Biochemist: A tryptophan sits on one strand of this site, near a helix bearing phenylalanine and methionine. The protein is PhnH, a carbon-phosphorus lyase subunit from Mycolicibacterium, and we have a 66-residue minibinder to set against it.

The target sequence: MTWDLVHDSRSTFLACMHALCSPGTPFELPQTPHMTDRPELDRAAAVLLALLDRGLGLAIHGGDAAAQVAAAACTATGADSTDLGAADWVLVDGPPAPAIVHARRGTPTNPESSATLVIASTGPTRPVRLAGPGLREPVTHRIPLDELAQQALVVANQNPPMGLDIFIVTPDCLIGLPRSVTLQAVA

The starting binder: DEDEEKLRRKNKKLFKLLKRLSSKDGFPPEEILKIIEDFMDEDEDDEDEESEEEVFERMEKLVKKQ

Here is the predicted structure of the unmutated complex.
């Protein structure tokens, strides 16, 4: 593994912050760990390695490859494996709508206690109109998020300040969707 | 090792604060990103940098301003 737990964690953290503050804009990660034969899961692993720590819970929604990434991330960071509804972070490998529906959305007084999802995707992209903080005007981005997942996310974020924050990682990039951004499918 | 743990704790705290900011309207992303970038640049030059706690207090002030 050529991933540096200090240097690459620092650069990955900063890329994640940029991604949330410029929603929909694709960002690169210069390095990822080489844990799997799937670059999108390796990119998800980079995010988890940069952002997990002792005291945080990680859940998965996916199969054996996601479970192996999650176990390695917990070992490296000291985070704990938890059930989906109790998790601070959720690694998603596969269709994300069930994880979006069941993830913890925080409370009115502690919205930051919500889950953050890392969705690993190789699926088709769709044009999605985004608006909100971090965007000077509404913008259309191509996002690999299926229609059911988009609908689930709109529902999850209907009750500010509660909601979910999302990272989508692909073989090529990292995209952030904070709870404050509205999504609308483009015909 | 100790550098790893320190960075993870800092990342966890800063991300928690960013999530709180992102849950509110009027989040000033350019200002927050500038503080984060300044903090990361200062880590390489320890003697003159703001402490981790001072950076967190600055970010909390931005939350309360909003």
């Amino acid at each position: 593994m050529t991933w540096d737990l200090v240097h690459d964690s620092r650069s990955t953290f900063l890329a994640c912050m940029h991604a949330l503050c410029s929603p929909g804009t694709p960002f690169e990660l210069p390095q990822t760990p080489h844990m799997t034969d799937r670059p999108e899961l390796d990119r998800a692993a980079a995010v988890l390695l940069a952002l997990l720590d002792r005291g945080l819970g990680l859940a998965i929604h996916g199969g054996d490859a996601a479970a192996q990434v999650a176990a390695a991330a917990c070992t490296a960071t000291g985070a704990d494996s938890t059930d989906l509804g109790a998790a601070d972070w959720v690694l998603v490998d596969g269709p994300p709508a069930p994880a979006i529906v069941h993830a913890r959305r925080g409370t009115p007084t502690n919205p930051e206690s919500s889950a953050t999802l890392v969705i690993a995707s190789t699926g088709p992209t769709r044009p999605v109109r985004l608006a909100g903080p971090g965007l000077r005007e509404p913008v259309t981005h191509r996002i690999p998020l299926d229609e059911l997942a988009q609908q689930a996310l709109v529902v999850a974020n209907q009750n500010p300040p509660m909601g979910l924050d999302i990272f989508i990682v692909t073989p090529d990039c990292l995209i952030g969707l904070p709870r404050s951004v509205t999504l609308q499918a483009v015909a | 090792d100790e550098d790893e743990e320190k960075l993870r704790r800092k990342n966890k705290k800063l991300f928690k604060l960013l999530k709180r900011l992102s849950s509110k309207d009027g989040f000033p992303p350019e200002e927050i990103l500038k503080i984060i970038e300044d903090f990361m640049d200062e880590d390489e030059d320890d003697e003159d940098e703001e402490s981790e706690e001072e950076v967190f207090e600055r970010m909390e002030k931005l939350v309360k301003k909003q």

Structural biologist: Every structure and every verdict on binding here is computed, and none is measured.

Biochemist: Take the binder mutant N11W+K19R+S22K+E44Q. In the first helix, N11 contacts the target's F13 and A50 backbone, while K19 hydrogen-bonds to its E112, S114 and T116. S22 scarcely reaches the target, and E44 has no steady partner.

Structural biologist: It scores far below the start, which remains the working design. W11 spreads over the target's helix from V6 to F13, but R19 loses the bond to T116. Tryptophan may be too bulky here, or arginine may fit the lysine's niche poorly.

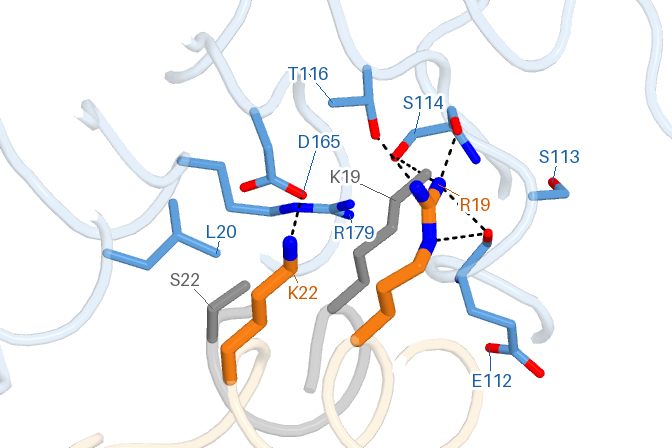
K19R and S22K near target E112, S114 and T116, with old side chains gray, new ones orange and target residues blue. Here and below, any dashes link polar atoms that lie close in one sampled model; only those that persist from model to model count as bonds in the text.

Biochemist: What about D3E+N11F+K19P+S22D? N11 and K19 change again, along with two residues at the fringe of the interface.

Structural biologist: Predicted binding is much weaker, and no reliable pose emerges. Proline cannot make lysine's hydrogen bonds and tends to break helices, so K19P is a reasonable suspect.

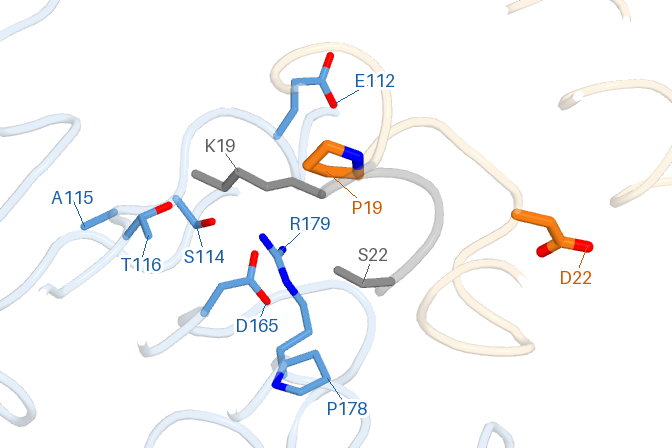
K19P and S22D beside target E112, S114, T116 and R179.

Biochemist: Next is E4D+R8L. Binder E4 rests on target L5, and R8 lies against T77 and forms a salt bridge with D53.

Structural biologist: That ranks lower. D4 moves to target V6 and L8 touches L5, while binder N11 and K12 each lose a hydrogen bond to the target's backbone. Leucine may seat this end of the helix less well.

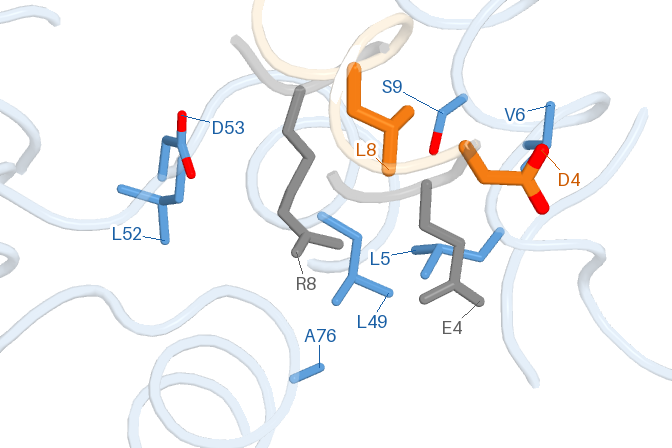
R8L and E4D with target L5, V6 and D53.

Biochemist: In K16A+F27Y, K16 leans on target E112, and F27, in the loop after the first helix, grazes target P133.

Structural biologist: The score is essentially unchanged, so neither is kept. A16 barely reaches E112, and Y27 only brushes target L20, P178 and S180. The lysine's contact seems dispensable.

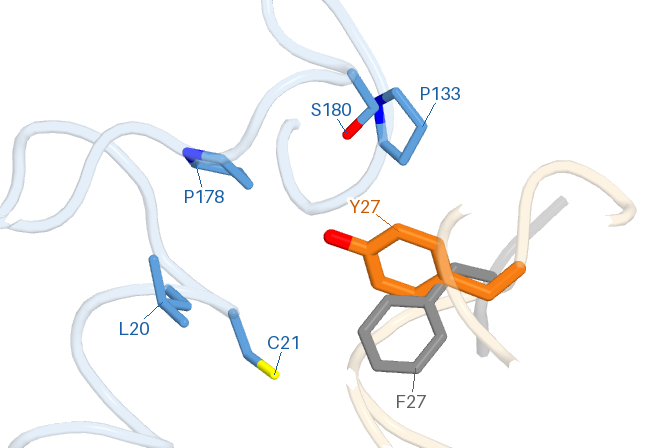
F27Y near target L20, P133, P178 and S180.

Biochemist: How does K12F+F15L+M40N fare? K12 pairs with target D53, and F15 sits among target M17, L20, L51, W89, T116 and F167. M40, on the second helix, meets target R10 and F13.

Structural biologist: It is inferior by the score. L15 reaches only M17 and W89, and F12 trades the salt bridge for contact with target L56 and W89. N40 keeps the methionine's partners. An underfilled hydrophobic pocket and a lost charge pair could both contribute.

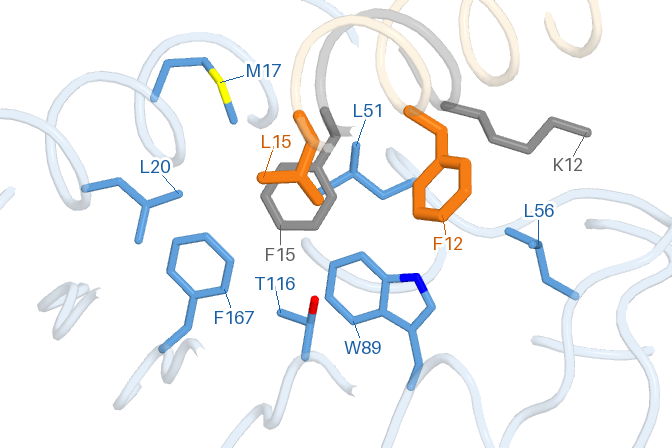
F15L and K12F among target M17, L51, L56, W89 and F167.

Biochemist: Consider L7M+R8P+K16Y. L7 lies across target V6, S9 and R10, R8 pairs with D53, and K16 touches E112.

Structural biologist: The mutant scores below the working design. Y16 hydrogen-bonds to target W89, but M7 has no steady partner and P8 hardly touches anything. Proline probably disturbs the start of the helix.

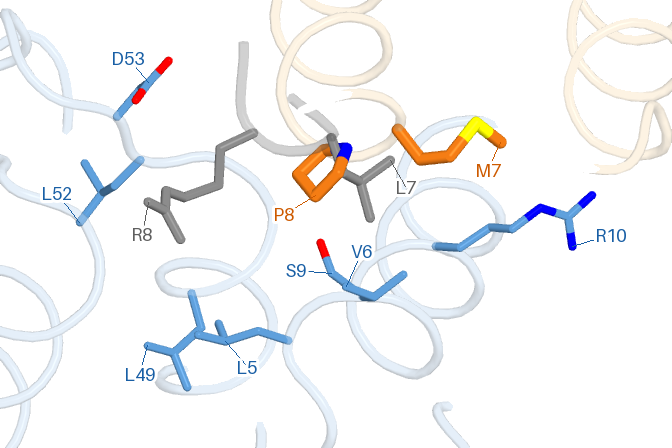
R8P and L7M opposite target L5, V6, S9 and D53.

Biochemist: And K16R+E30P+L33F? Besides K16 at target E112, it changes two residues on the second helix: E30, salt-bridged to target R136, and L33, which covers target M17, H18 and C21.

Structural biologist: Predicted binding is stronger, and this becomes the working design. R16 stays on E112, P30 gives up the salt bridge, and F33 keeps the leucine's partners. Binder F27 now reaches target L20 and P178. The larger ring may cover the target's helix better, and proline is often comfortable in a helix's first turn, but the credit is shared.

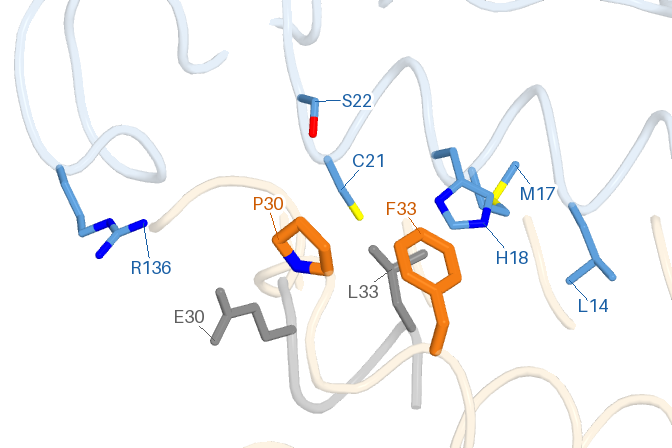
L33F and E30P with target M17, H18, C21 and R136.

Biochemist: From there, try R9E+K12R+F15E+D41N. R9 grazes target D53, K12 pairs with it, F15 occupies the pocket by target W89, and D41 pairs with target R10.

Structural biologist: It ranks far lower and has no dependable pose. Burying a carboxylate among hydrophobic side chains is the likeliest problem, though E9 also brings a negative charge toward D53.

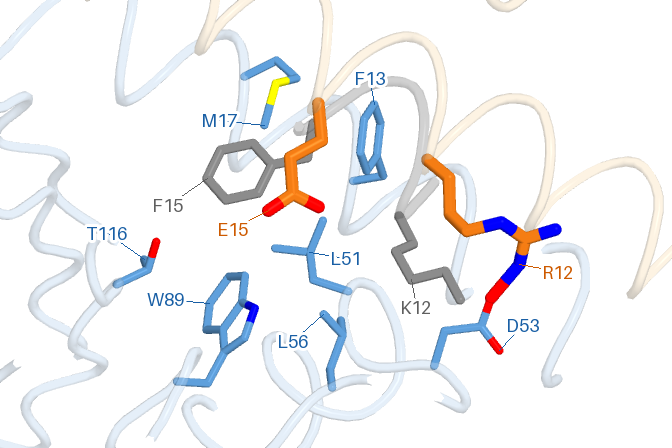
F15E and K12R near target M17, L51, D53 and W89.

Biochemist: Then comes L7K+N11L+P29I. L7 still spans target V6, S9 and R10. N11 touches target F13 and hydrogen-bonds to S9 and A50, and P29 has no steady contact.

Structural biologist: The score falls far below the working design's. K7 retains only a glancing touch on V6, L11 cannot make asparagine's side-chain bonds, and I29 barely meets target C21. Binder R8 also loses D53. Lysine close to target R10 may unsettle this end.

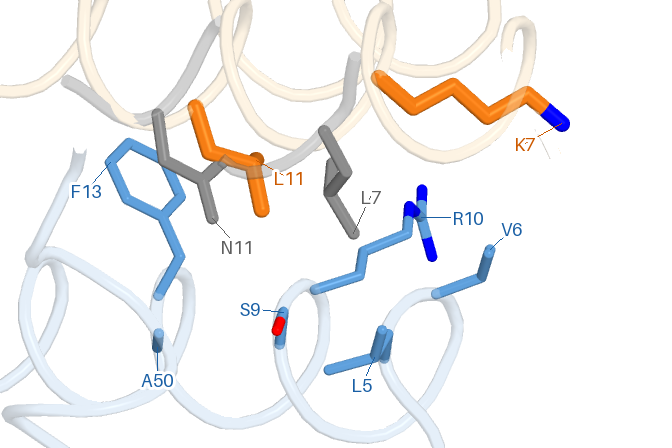
N11L and L7K facing target V6, S9, R10 and F13.

Biochemist: What of R8A+P29I? R8 holds target D53 and T77, while P29, at the head of the second helix, again lacks a partner.

Structural biologist: This one is superior by the score, and both mutations carry forward. The pose shifts: A8 touches target L5, I29 settles on L20, C21 and P178, and binder K12 bonds to the target's L49 backbone. Perhaps the small alanine permits a seating in which isoleucine reaches that hydrophobic patch. The R8 salt bridge appears unnecessary in this combination.

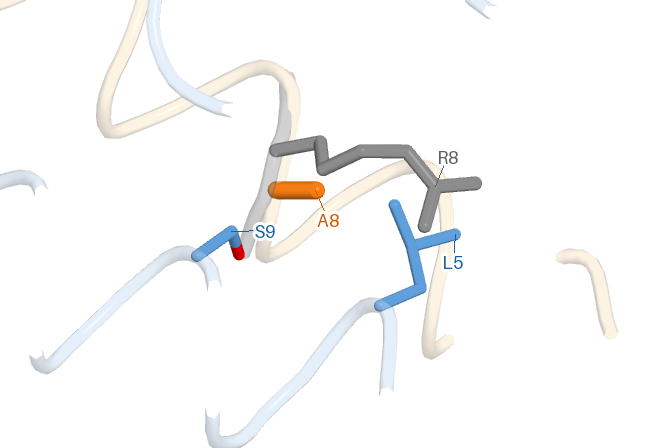
R8A near target L5 and S9, with the old binder laid onto the new pose.

Biochemist: Now F15D+F33V. F15 contacts target M17, L51, W89 and F167, and F33 covers target L14, M17, H18 and C21.

Structural biologist: Predicted binding is far weaker, with no trustworthy placement. Both rings flanking M17 disappear, one replaced by a charge and the other by a short side chain, which probably strips the core of the interface.

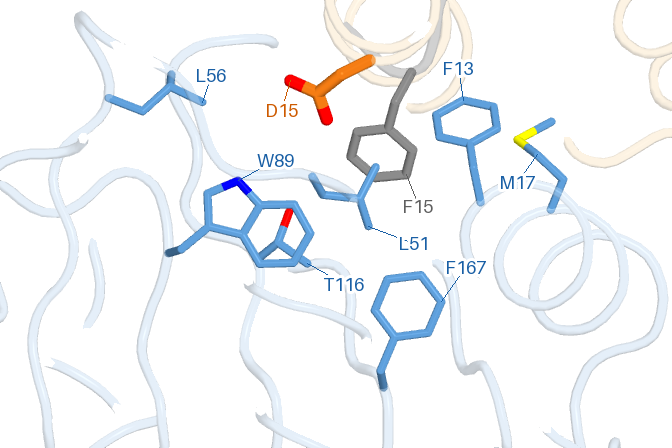
F15D amid target M17, L51, W89 and F167.

Biochemist: L18T+K24W+F33H also alters F33 on the target's helix. L18 touches target M17, and K24 lies on P111 while pairing with E112.

Structural biologist: It scores well below the working design. T18 keeps M17 and W24 reaches target T109, P111 and P161, but H33 makes no steady contact. A smaller, polar ring seems a poor substitute for phenylalanine, and the lost salt bridge may add to the cost.

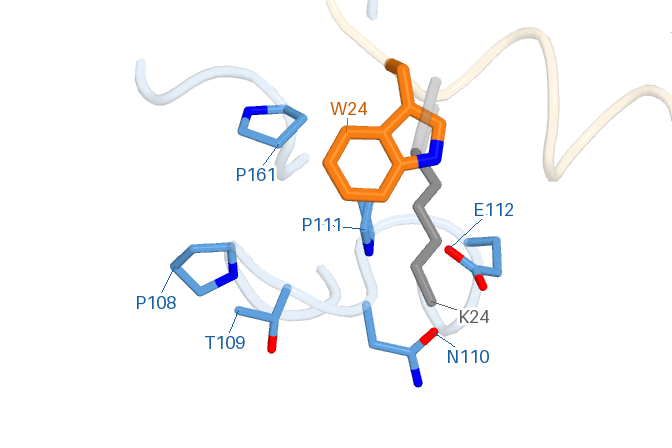
K24W beside target T109, P111, E112 and P161.

Biochemist: Suppose the mutant is F15V+P28N+F33I. F15 and F33 sit on either side of target M17, and P28 just brushes target P133.

Structural biologist: It is markedly inferior by the score, and its pose is uncertain. Greasiness alone apparently isn't enough: valine and isoleucine are smaller than phenylalanine and lack its flat face.

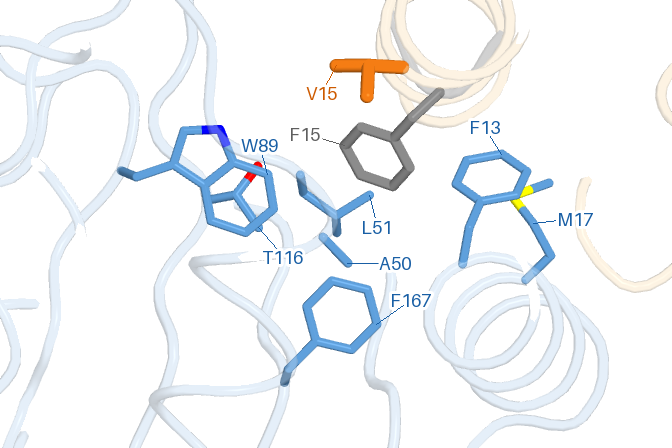
F15V with target F13, M17, L51 and W89.

Biochemist: How about N11L+S23T+P28S? N11 now touches only target F13, S23 contacts P111, R179 and the E112 backbone, and P28 grazes P133.

Structural biologist: It ranks about level, and the working design stands. L11 lies on S9, R10 and F13 of the target, T23 keeps P111, and S28 stays peripheral. Leucine is tolerated at 11 in this setting, which hints that L7K mattered more when the two came together.

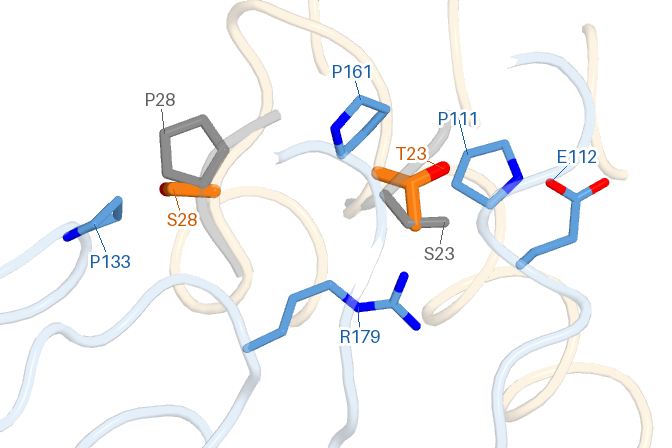
S23T and P28S near target P111, E112, P133 and R179.

Biochemist: Take K19G+F33I. K19 touches target E112 and bonds to S114 and T116, while F33 covers the helix around target M17.

Structural biologist: The mutant ranks much lower, with no convincing pose. Glycine removes the side-chain hydrogen bonds and favors a looser helix, and isoleucine offers less cover than the ring. Either could be responsible.

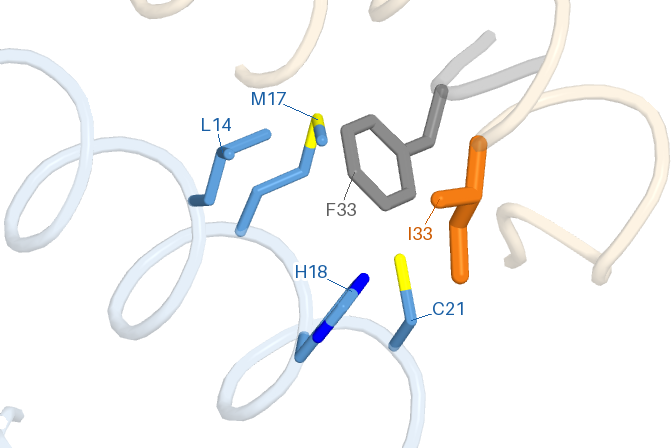
F33I against target L14, M17, H18 and C21.

Biochemist: And E4K+K24S+I29E? E4 touches target V6, K24 holds P111 and E112, and I29 sits on L20, C21 and P178.

Structural biologist: Predicted binding weakens sharply. K4 keeps V6, but neither S24 nor E29 finds a steady partner, and binder R16 loses a salt bridge to target D53. Glutamate likely suits the hydrophobic patch poorly, and serine may be too short to reach the loop.

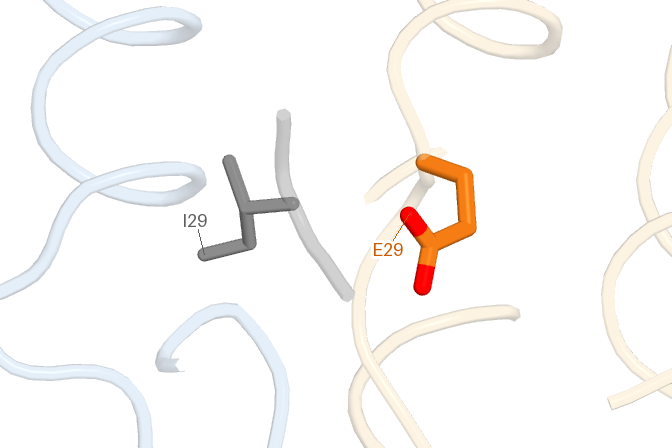
I29E, with the old binder laid onto the new pose and no target residue near enough to draw.

Biochemist: Next, A8W+F15Y+I29W. A8 touches target L5, F15 fills the pocket by W89, and I29 lies on the patch around L20.

Structural biologist: It scores far below the working design. Yet W8 adds target T77, Y15 hydrogen-bonds to T116, and W29 reaches P133 and G134, so the new contacts don't explain the drop. Extra bulk may disturb the seating, since binder S23 loses its hold on target E112 and R179.

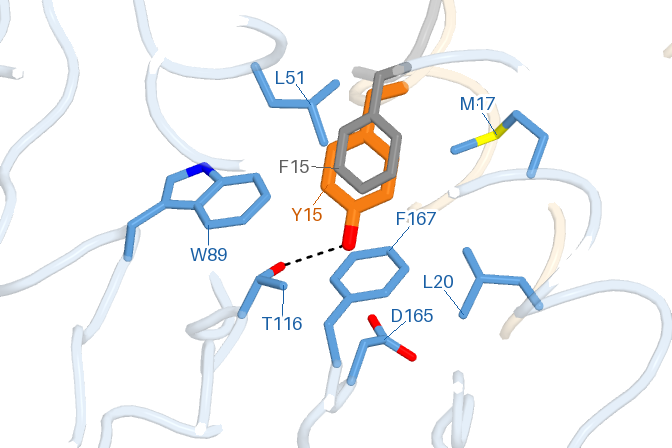
F15Y among target M17, L51, W89, T116 and F167.

Biochemist: What happens with K13I+L17V+L18M+S23T? Binder K13 and L17 have no steady target contact, L18 touches target M17, and S23 meets target P111, E112 and R179.

Structural biologist: It ranks higher and becomes the working design. I13 and V17 stay off the interface, M18 keeps target M17, and T23 keeps P111 and R179. Binder F15 gains target F13 and L20. Flexible methionine may let that ring settle better, but this is only an inference from four simultaneous changes.

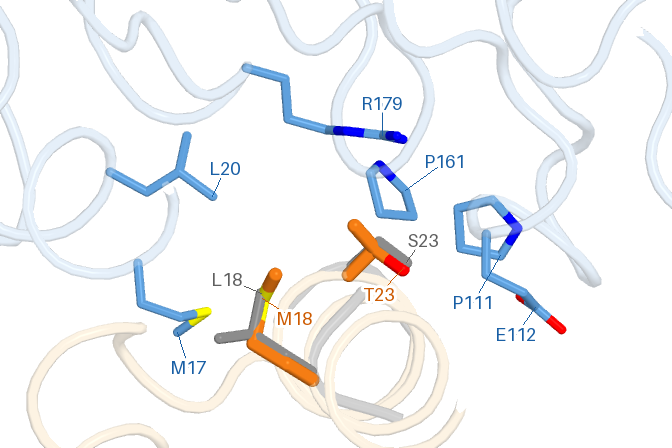
S23T and L18M with target M17, L20, P111 and R179.

Biochemist: Which design is best overall?

Structural biologist: That last one, which scores far above the start and has a confidently predicted interface. It carries R8A+K13I+K16R+L17V+L18M+S23T+P29I+E30P+L33F.

Its sequence: DEDEEKLARKNKILFRVMKRLSTKDGFPIPEIFKIIEDFMDEDEDDEDEESEEEVFERMEKLVKKQ

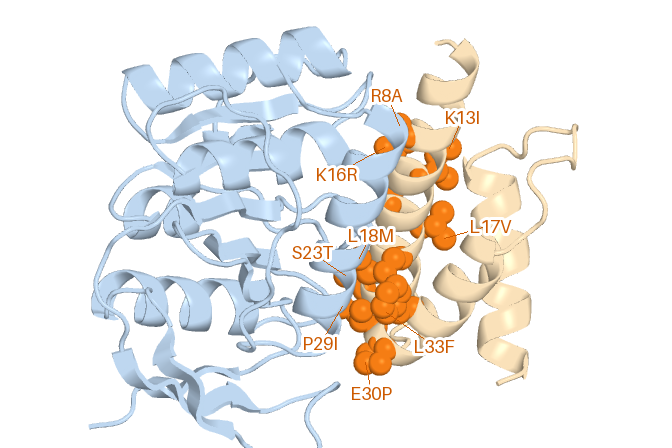
The final complex, with the target pale blue, the binder pale orange and side chains that differ from the start as orange spheres.

Biochemist: So what does this target want from a binder?

Structural biologist: The predictions favor two helices that enclose the target's F13 and M17 in hydrophobic side chains. They favor phenylalanine at binder position 15, in the pocket formed by target L51, W89 and F167, and another at 33, over target L14, H18 and C21. Binder M18, I36 and M40 extend that cover, and isoleucine at 29 suits the patch at target L20 and P178.

Around this core they favor lysines at 12 and 19, bonding to the target's backbone near L52 and to S114 and T116, with binder R16 pairing with target D53. Leucine at 7, a small residue at 8 and lysine at 24 accompany the best scores.

They disfavor acids at 15 or 29, smaller residues at 15 or 33, proline or glycine within the first helix, and bulk added merely to gain contacts. Because the mutations all come in groups, each of these preferences is an inference from the pattern.